Target, a Knr4/Smi1-like domain-containing protein from Bacteroidota: MEEIIALVWQHGFSDEDREALENFKSRDGFELISDQDLKGMLAFFKQYPDDFEDLIPIMTDNNSNYICVYFQGQHFGKVCYLSHDEMDLTPFFSSIRVLVEVINRYPEAWDFPEIPADAYDISTK

Starting design, a 72-residue minibinder: MTEEERLRAEIDEELRKIAAVLEAQGLPRAETRPAFMVFAFELALRGKTPERRVEIARHELASARRFLRRVQ

Folding the sequences together gives this model.
């Protein structure tokens, strides 16, 4: 079991979220974060807690961008996109389950920006 | 100086400009955004061949320049 799967199991995520992530099949543009990258990212997040104290990374495109989930706080359960060149931590999806459903709906998308904005279930404006 | 070293110097300059612009405009995360760009870049470089490191550095420089154009 990948460390990120165990970490999600440790927090109060729904059974649907746990199952969605556990059954998720990594593909180009949407890969479960490796144990090594998870450790590095969590260590970095601790250096900037004002921005990251509620976040854990769950997926990466292996091009320095990450999909993160709120594991606590006012946005608990919600998903955001941490771009290395634009840091907008506003949630786009209401849950890991919705994230996985949308990723699977767009198998031709090679990264998060290729997913149409009308697929986001949380409005950012 | 190697191609990677030249690219890293250019990246550093663009990141300094980004931090200055964000701070001057009062935008949030002025320190955190460039710090994450450096961290993510260094993480991507680990274990790569010299040729792949140059490719990654070129991508990072392009990303920094795109961001700077958006905030100016």
């Amino acid at each position: 079991m990948e460390e990120i799967i165990a970490l999600v199991w440790q927090h109060g995520f729904s059974d649907e979220d746990r199952e969605a992530l556990e059954n998720f099949k990594s593909r180009d543009g949407f890969e479960l974060i490796s144990d090594q990258d998870l450790k590095g990212m969590l260590a970095f997040f601790k250096q900037y807690p004002d921005d990251f104290e509620d976040l854990i990374p769950i997926m990466t495109d292996n091009n320095s961008n990450y999909i993160c989930v709120y594991f606590q706080g006012q946005h608990f359960g919600k998903v955001c996109y941490l771009s290395h060149d634009e840091m907008d931590l506003t949630p786009f999806f209401s849950s890991i389950r919705v994230l996985v459903e949308v990723i699977n709906r767009y198998p031709e998308a090679w990264d998060f920006p290729e997913i149409p904005a009308d697929a986001y279930d949380i409005s950012t404006k | 100086m190697t191609e990677e070293e030249r690219l890293r110097a250019e990246i550093d300059e663009e990141l300094r400009k980004i931090a200055a612009v964000l701070e001057a405009q009062g935008l949030p995360r002025a320190e955190t955004r460039p710090a994450f760009m450096v961290f993510a870049f260094e993480l991507a470089l680990r274990g790569k061949t010299p040729e792949r490191r140059v490719e990654i550095a070129r991508h990072e420089l392009a990303s920094a320049r795109r961001f700077l154009r958006r905030v100016q």

The site combines a hydrophobic patch (target Met41, Phe44, Tyr66, Leu82 and Met87) with polar surroundings, including target Asp37, Asp51, His84, Asp85 and Glu86. The binder meets it mainly with helix 2, helped by the preceding loop and helix 3. All structures and binding outcomes here are predictions from modelling, not measurements. Residues belong to the binder unless marked as the target's, and the baseline is the best design so far.

Round 1 puts alanine in place of Glu23, which has no steady target contact, and tryptophan in place of Phe36, which sits in the hydrophobic patch. The predicted call: binding is up, and both changes carry forward. Trp36 keeps the old packing and adds a hydrogen bond to the backbone of target Ser83. Its larger ring and NH donor are the likely benefit, though Ala23 may contribute.

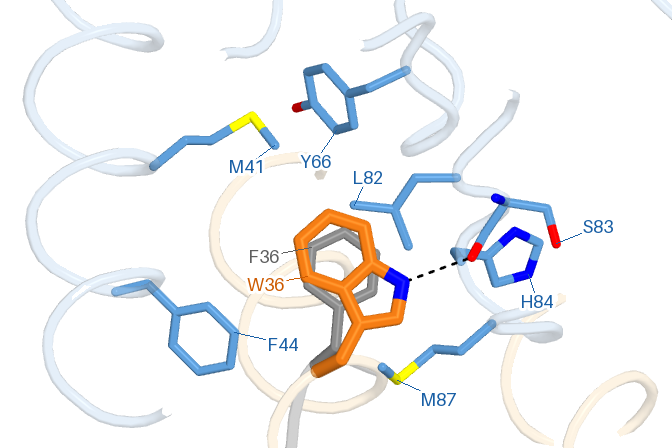
Tryptophan in place of Phe36 near target Phe44, Tyr66 and Ser83, with the old side chain gray, the new one orange and target residues blue. Dashes in these pictures mark polar contacts in a single prediction; the text follows the consensus of the predictions, so the two can differ.

Round 2 tries isoleucine in place of Arg29, a loop residue salt-bridged to target Asp51, and tyrosine in place of Phe41, which has no steady contact. This binder is predicted to underperform the baseline. Ile29 packs only on target Met87, and Tyr41 just grazes target His84. Losing the charge pair is the probable cost.

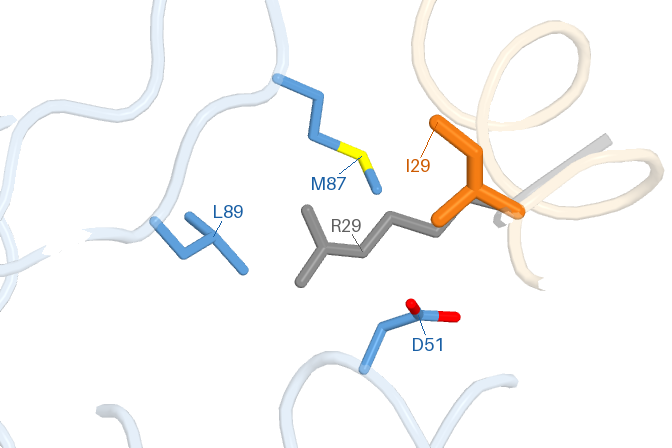
Isoleucine in place of Arg29, with target Asp51, Met87 and Leu89.

Round 3 has proline in place of Phe39, which rests on target Gly40, Met41 and Phe44, and lysine in place of Arg46, paired with target Asp37. Modelling places it far below the baseline, without a reliable binding pose. Proline probably disrupts helix 2 while also removing an aromatic contact.

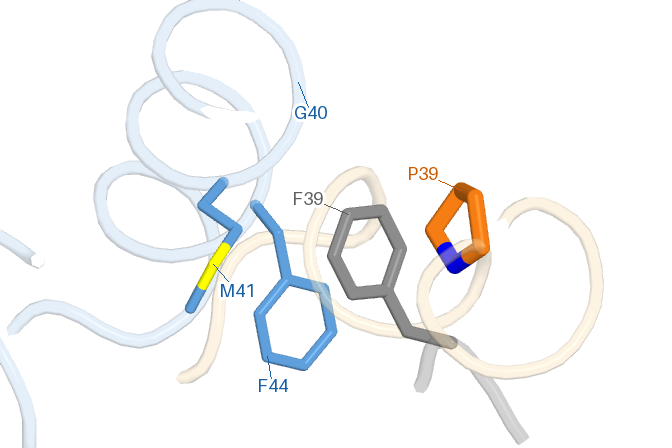
Proline in place of Phe39, overlaid on the earlier pose beside target Gly40, Met41 and Phe44.

Round 4 brings lysine in place of Leu43, which skims target Asp37, Met41 and Tyr66, and histidine in place of Glu60, which skims target His84. Predicted binding is up, making this the baseline. Lys43 forms a salt bridge with target Asp37, although Arg46 loses its own, and His60 packs against target His84. Either could help, and both make the binder less negative opposite an acidic surface.

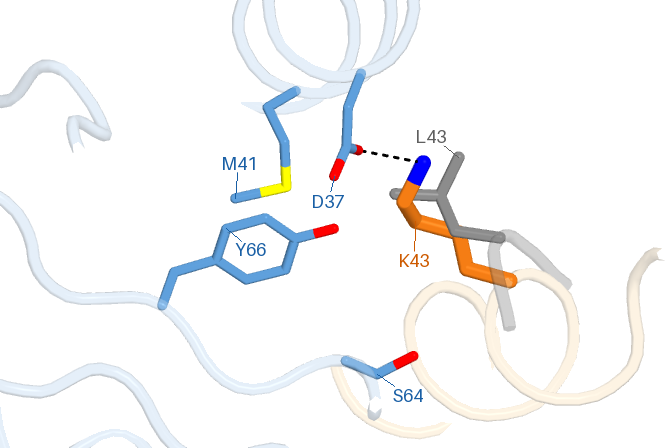
Lysine in place of Leu43, with target Asp37, Met41 and Tyr66.

Round 5 combines alanine in place of Arg16, serine in place of Arg33 and phenylalanine in place of Ala44. Arg16 has no steady contact, Arg33 pairs with target Glu86 and lies against target Met87, and Ala44 makes a backbone hydrogen bond to target Ser64. The variant is expected to fall far short of the baseline. Phe44 keeps that bond and reaches target Asn63, but Ser33 loses the salt bridge and most of the packing, making it a suspect.

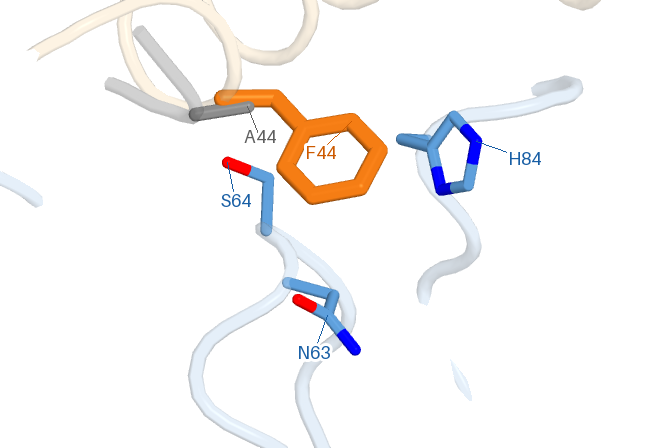
Phenylalanine in place of Ala44, with target Asn63, Ser64 and His84.

Round 6 repeats serine in place of Arg33 and phenylalanine in place of Ala44, leaving Arg16 alone. The prediction again lands far below the baseline, so the loss does not require Ala16. Ser33 once more hardly reaches target Met87, and Phe44 touches target Asn63 without the bond to target Ser64.

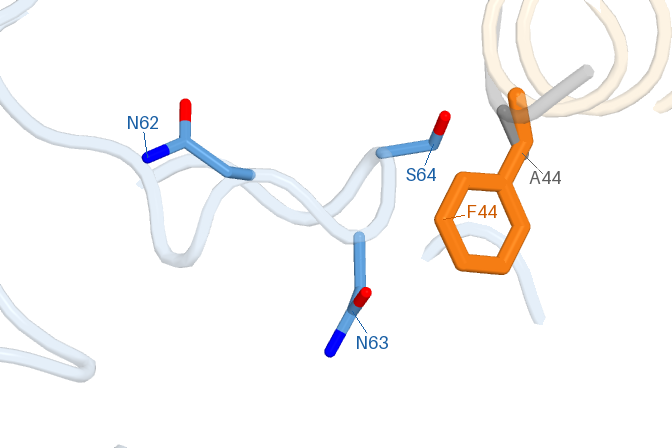
Phenylalanine in place of Ala44, with target Asn62, Asn63 and Ser64.

Round 7 pairs phenylalanine in place of Ala44 with arginine in place of Ala20, a helix 1 residue without steady contacts. Computed binding is about flat, and the baseline stays. Phe44 meets target Asn63 and Ser64, while Arg20 finds no partner. The ring seems tolerated, which points to Ser33 as the main problem in rounds 5 and 6.

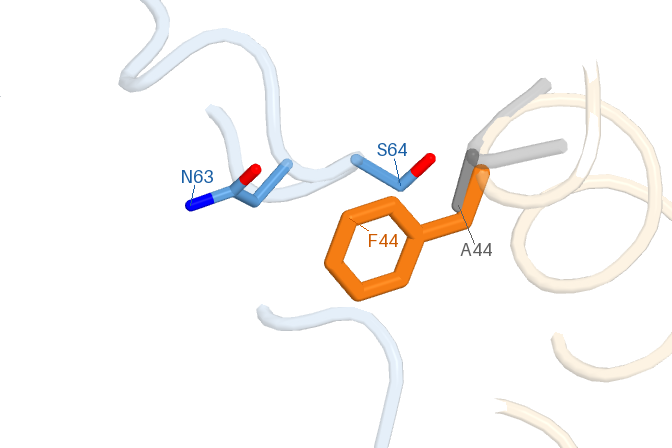
Phenylalanine in place of Ala44, with target Asn63 and Ser64.

Round 8 uses alanine in place of Arg16, plus phenylalanine in place of both Arg33 (the partner of target Glu86) and Trp36 (bonded to target Ser83). This binder is predicted to trail the baseline. Phe33 spreads across target His84 through Met87, but the salt bridge and the tryptophan's hydrogen bond are gone. The added packing apparently cannot make up for them.

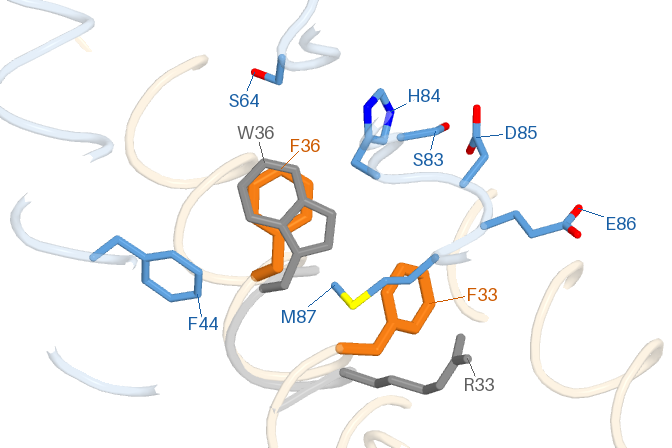
Phenylalanine in place of Trp36 and Arg33, near target Phe44, Ser83, Glu86 and Met87.

Round 9 takes phenylalanine in place of Ala44, beside target Ser64, with aspartate in place of Gly47, a loop residue lacking steady contacts. Modelling puts it far below the baseline and finds no convincing pose. Since Phe44 is tolerated in round 7, Asp47 is the likelier cause: the loop may need glycine's flexibility, or the acidic target may repel the charge.

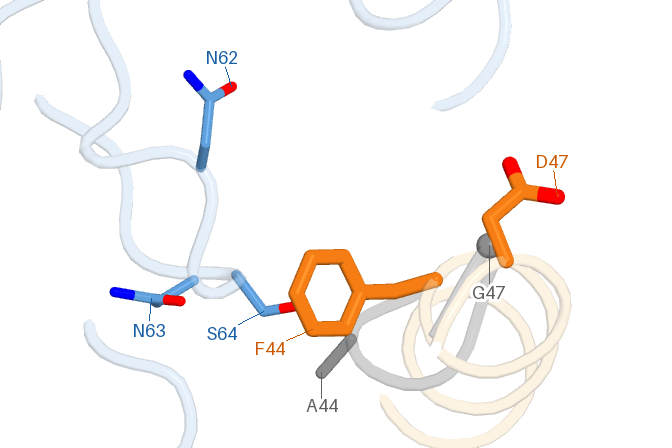
Phenylalanine in place of Ala44 and aspartate in place of Gly47, overlaid on the earlier pose near target Asn62, Asn63 and Ser64.

Round 10 introduces glutamate in place of Asp12 and proline in place of Ala20, both without steady contacts, and arginine in place of Lys43, paired with target Asp37. The predicted call is that binding is up, and all three carry forward. Arg43 keeps the salt bridge, hydrogen-bonds to target Tyr66 and the backbone of target Asp37, and packs on target Gly40. Its branched guanidinium group plausibly explains the gain, though helix 1 effects cannot be excluded.

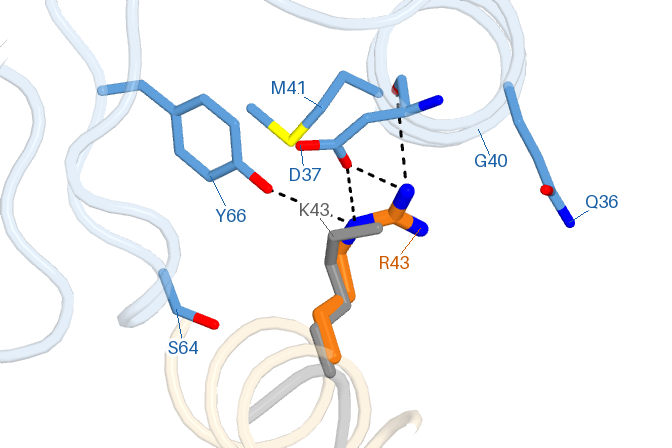
Arginine in place of Lys43, with target Asp37, Gly40 and Tyr66.

Round 11 puts threonine in place of Trp36, in the hydrophobic patch, and asparagine in place of Thr32, which hydrogen-bonds to target Asp51 and nestles against target Tyr48, Phe52 and Met87. It is predicted to underperform the baseline badly, with no dependable pose. Threonine probably leaves the patch unfilled, and asparagine lacks the packing methyl of Thr32.

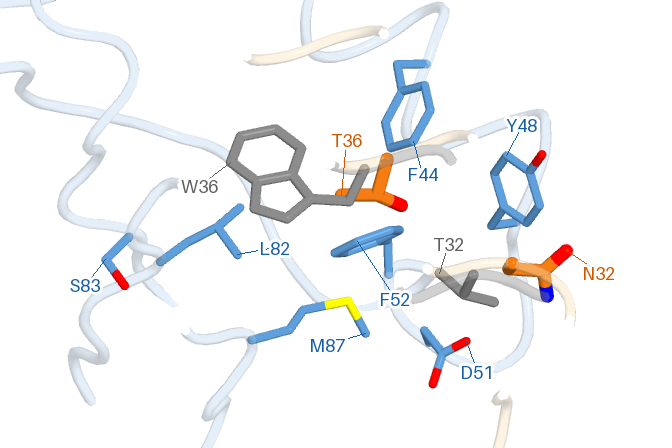
Threonine in place of Trp36 and asparagine in place of Thr32, overlaid on the earlier pose near target Phe44, Tyr48 and Asp51.

Round 12 has tyrosine in place of Arg33, paired with target Glu86, and glutamine in place of His60, packed against target His84. The model ranks it far below the baseline. Tyr33 bonds to the backbone of target Met87 but cannot form a salt bridge, and Gln60 only brushes target His84. Both losses may matter.

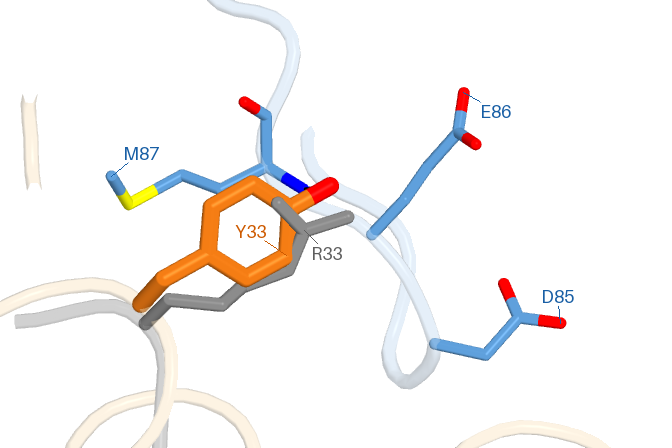
Tyrosine in place of Arg33, with target Asp85, Glu86 and Met87.

Round 13 tries phenylalanine in place of Ala40, next to target Ser64 and His84, and lysine in place of His60, also against target His84. Predicted binding is sharply down. Phe40 reaches target Met41 and Tyr66, and Lys60 pairs with target Asp85, but Trp36 loses its packing on target Tyr66 and Ser83. The new ring may be crowding the tryptophan.

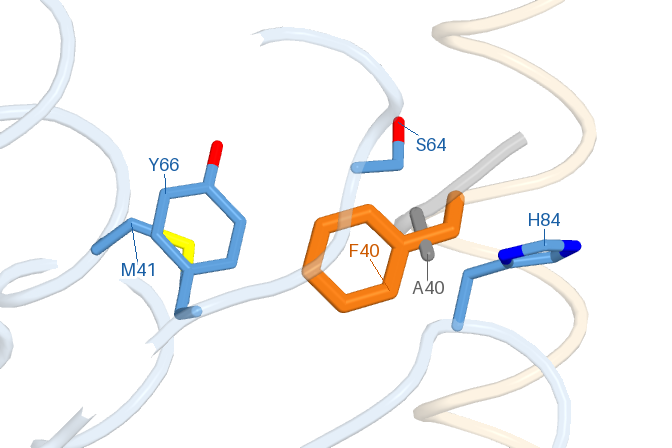
Phenylalanine in place of Ala40, with target Met41, Ser64, Tyr66 and His84.

Round 14 uses serine in place of Arg33 and phenylalanine in place of Trp36, the partners of target Glu86 and Ser83 respectively. This variant is expected to bind less well than the baseline. Both polar links vanish, as does the Arg29 salt bridge, which probably accounts for it. The contacts do not explain why the drop is milder than in the other Ser33 rounds.

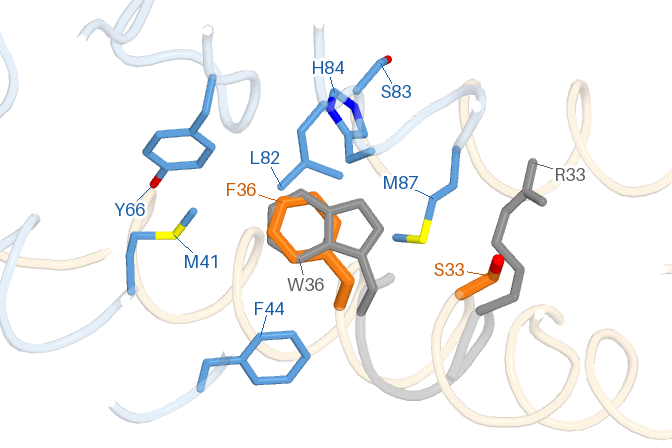
Phenylalanine in place of Trp36 and serine in place of Arg33, near target Phe44, Ser83 and Met87.

Round 15 combines leucine in place of Arg29, tyrosine in place of Arg43 and alanine in place of Ser63. The old residues bond to target Asp51, Asp37 and His84 respectively. Modelling places the result far below the baseline. Leu29 and Ala63 offer only packing, and Tyr43 hydrogen-bonds to target Asp37 without a charge. Arg33 also loses its salt bridge, so weaker electrostatics is a reasonable reading.

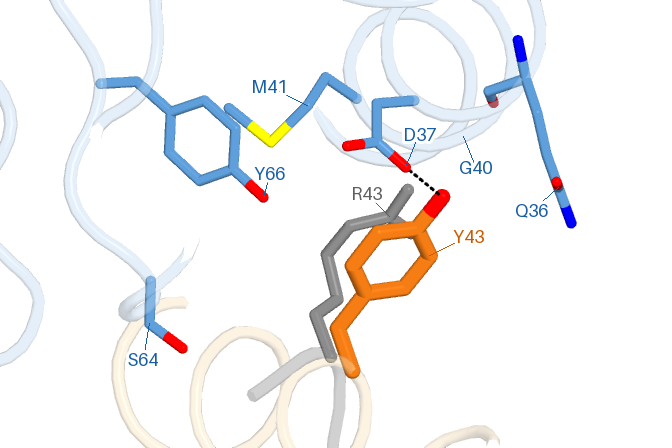
Tyrosine in place of Arg43, with target Gln36, Asp37 and Tyr66.

Round 16 brings proline in place of Phe39, glycine in place of Arg46 and tyrosine in place of Lys48. Phe39 rests on target Met41 and Phe44, Arg46 pairs with target Asp37, and Lys48 grazes target Asn62. Computed binding is far down, with no trustworthy pose. Proline in helix 2 is again suspect, though removing positive charge from the loop could add to it.

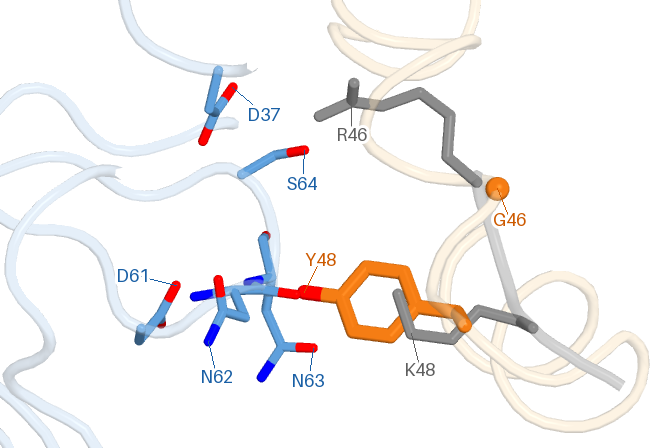
Tyrosine in place of Lys48 and glycine in place of Arg46, overlaid on the earlier pose near target Asp37 and Asn62.

Round 17 puts glutamate in place of Arg29 and histidine in place of Arg70, which pair with target Asp51 and Glu86 respectively. This binder is predicted to underperform the baseline. Neither new residue holds a steady contact, and Arg33 loses its salt bridge too. Glu29 is probably repelled by target Asp51.

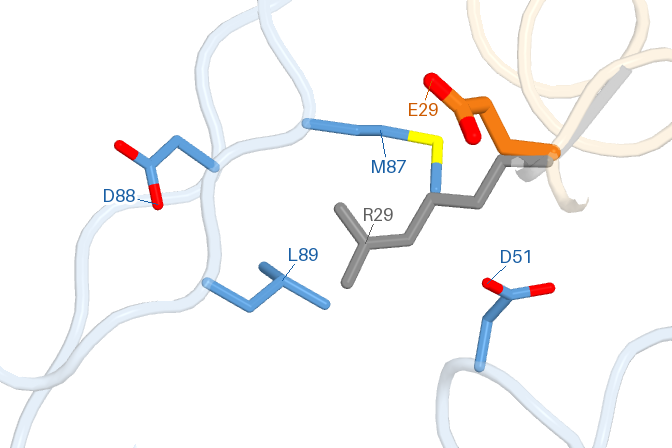
Glutamate in place of Arg29, with target Asp51, Met87 and Leu89.

The best design is the round 10 baseline, carrying Glu12, Pro20, Ala23, Trp36, Arg43 and His60. It is predicted to bind far better than the start, with a confidently modelled interface.

Final sequence: MTEEERLRAEIEEELRKIAPVLAAQGLPRAETRPAWMVFAFERALRGKTPERRVEIARHHLASARRFLRRVQ

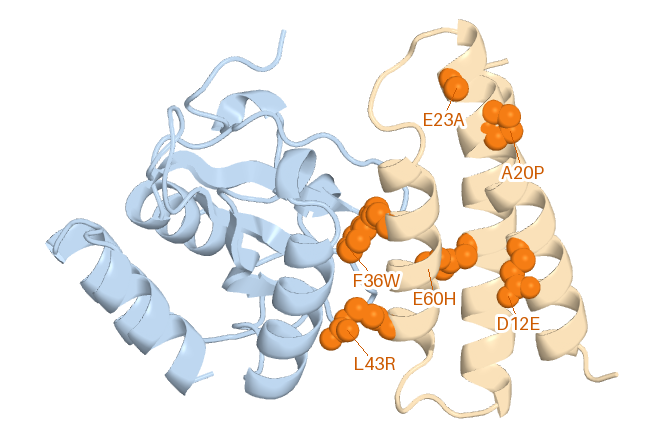
The final complex, with the target pale blue, the binder pale orange and side chains that differ from the start as orange spheres.

For this target, the predictions favor a hydrophobic centre ringed by positive charge, with the caveat that every round combines changes. The centre is best served by tryptophan at 36, filling the patch and bonding to the backbone of target Ser83, flanked by Thr32, Phe39 and a small residue at 40. Around it, arginines at 29, 33 and 43 pair with target Asp51, Glu86 and Asp37, supported by Arg46 and Arg70, while His59, His60 and Ser63 meet target His84. Position 44 appears to tolerate a ring without benefit. The predictions argue against proline at 39, a small side chain at 36, bulk at 40, acids at 29 or 47, and trading those salt bridges for neutral packing.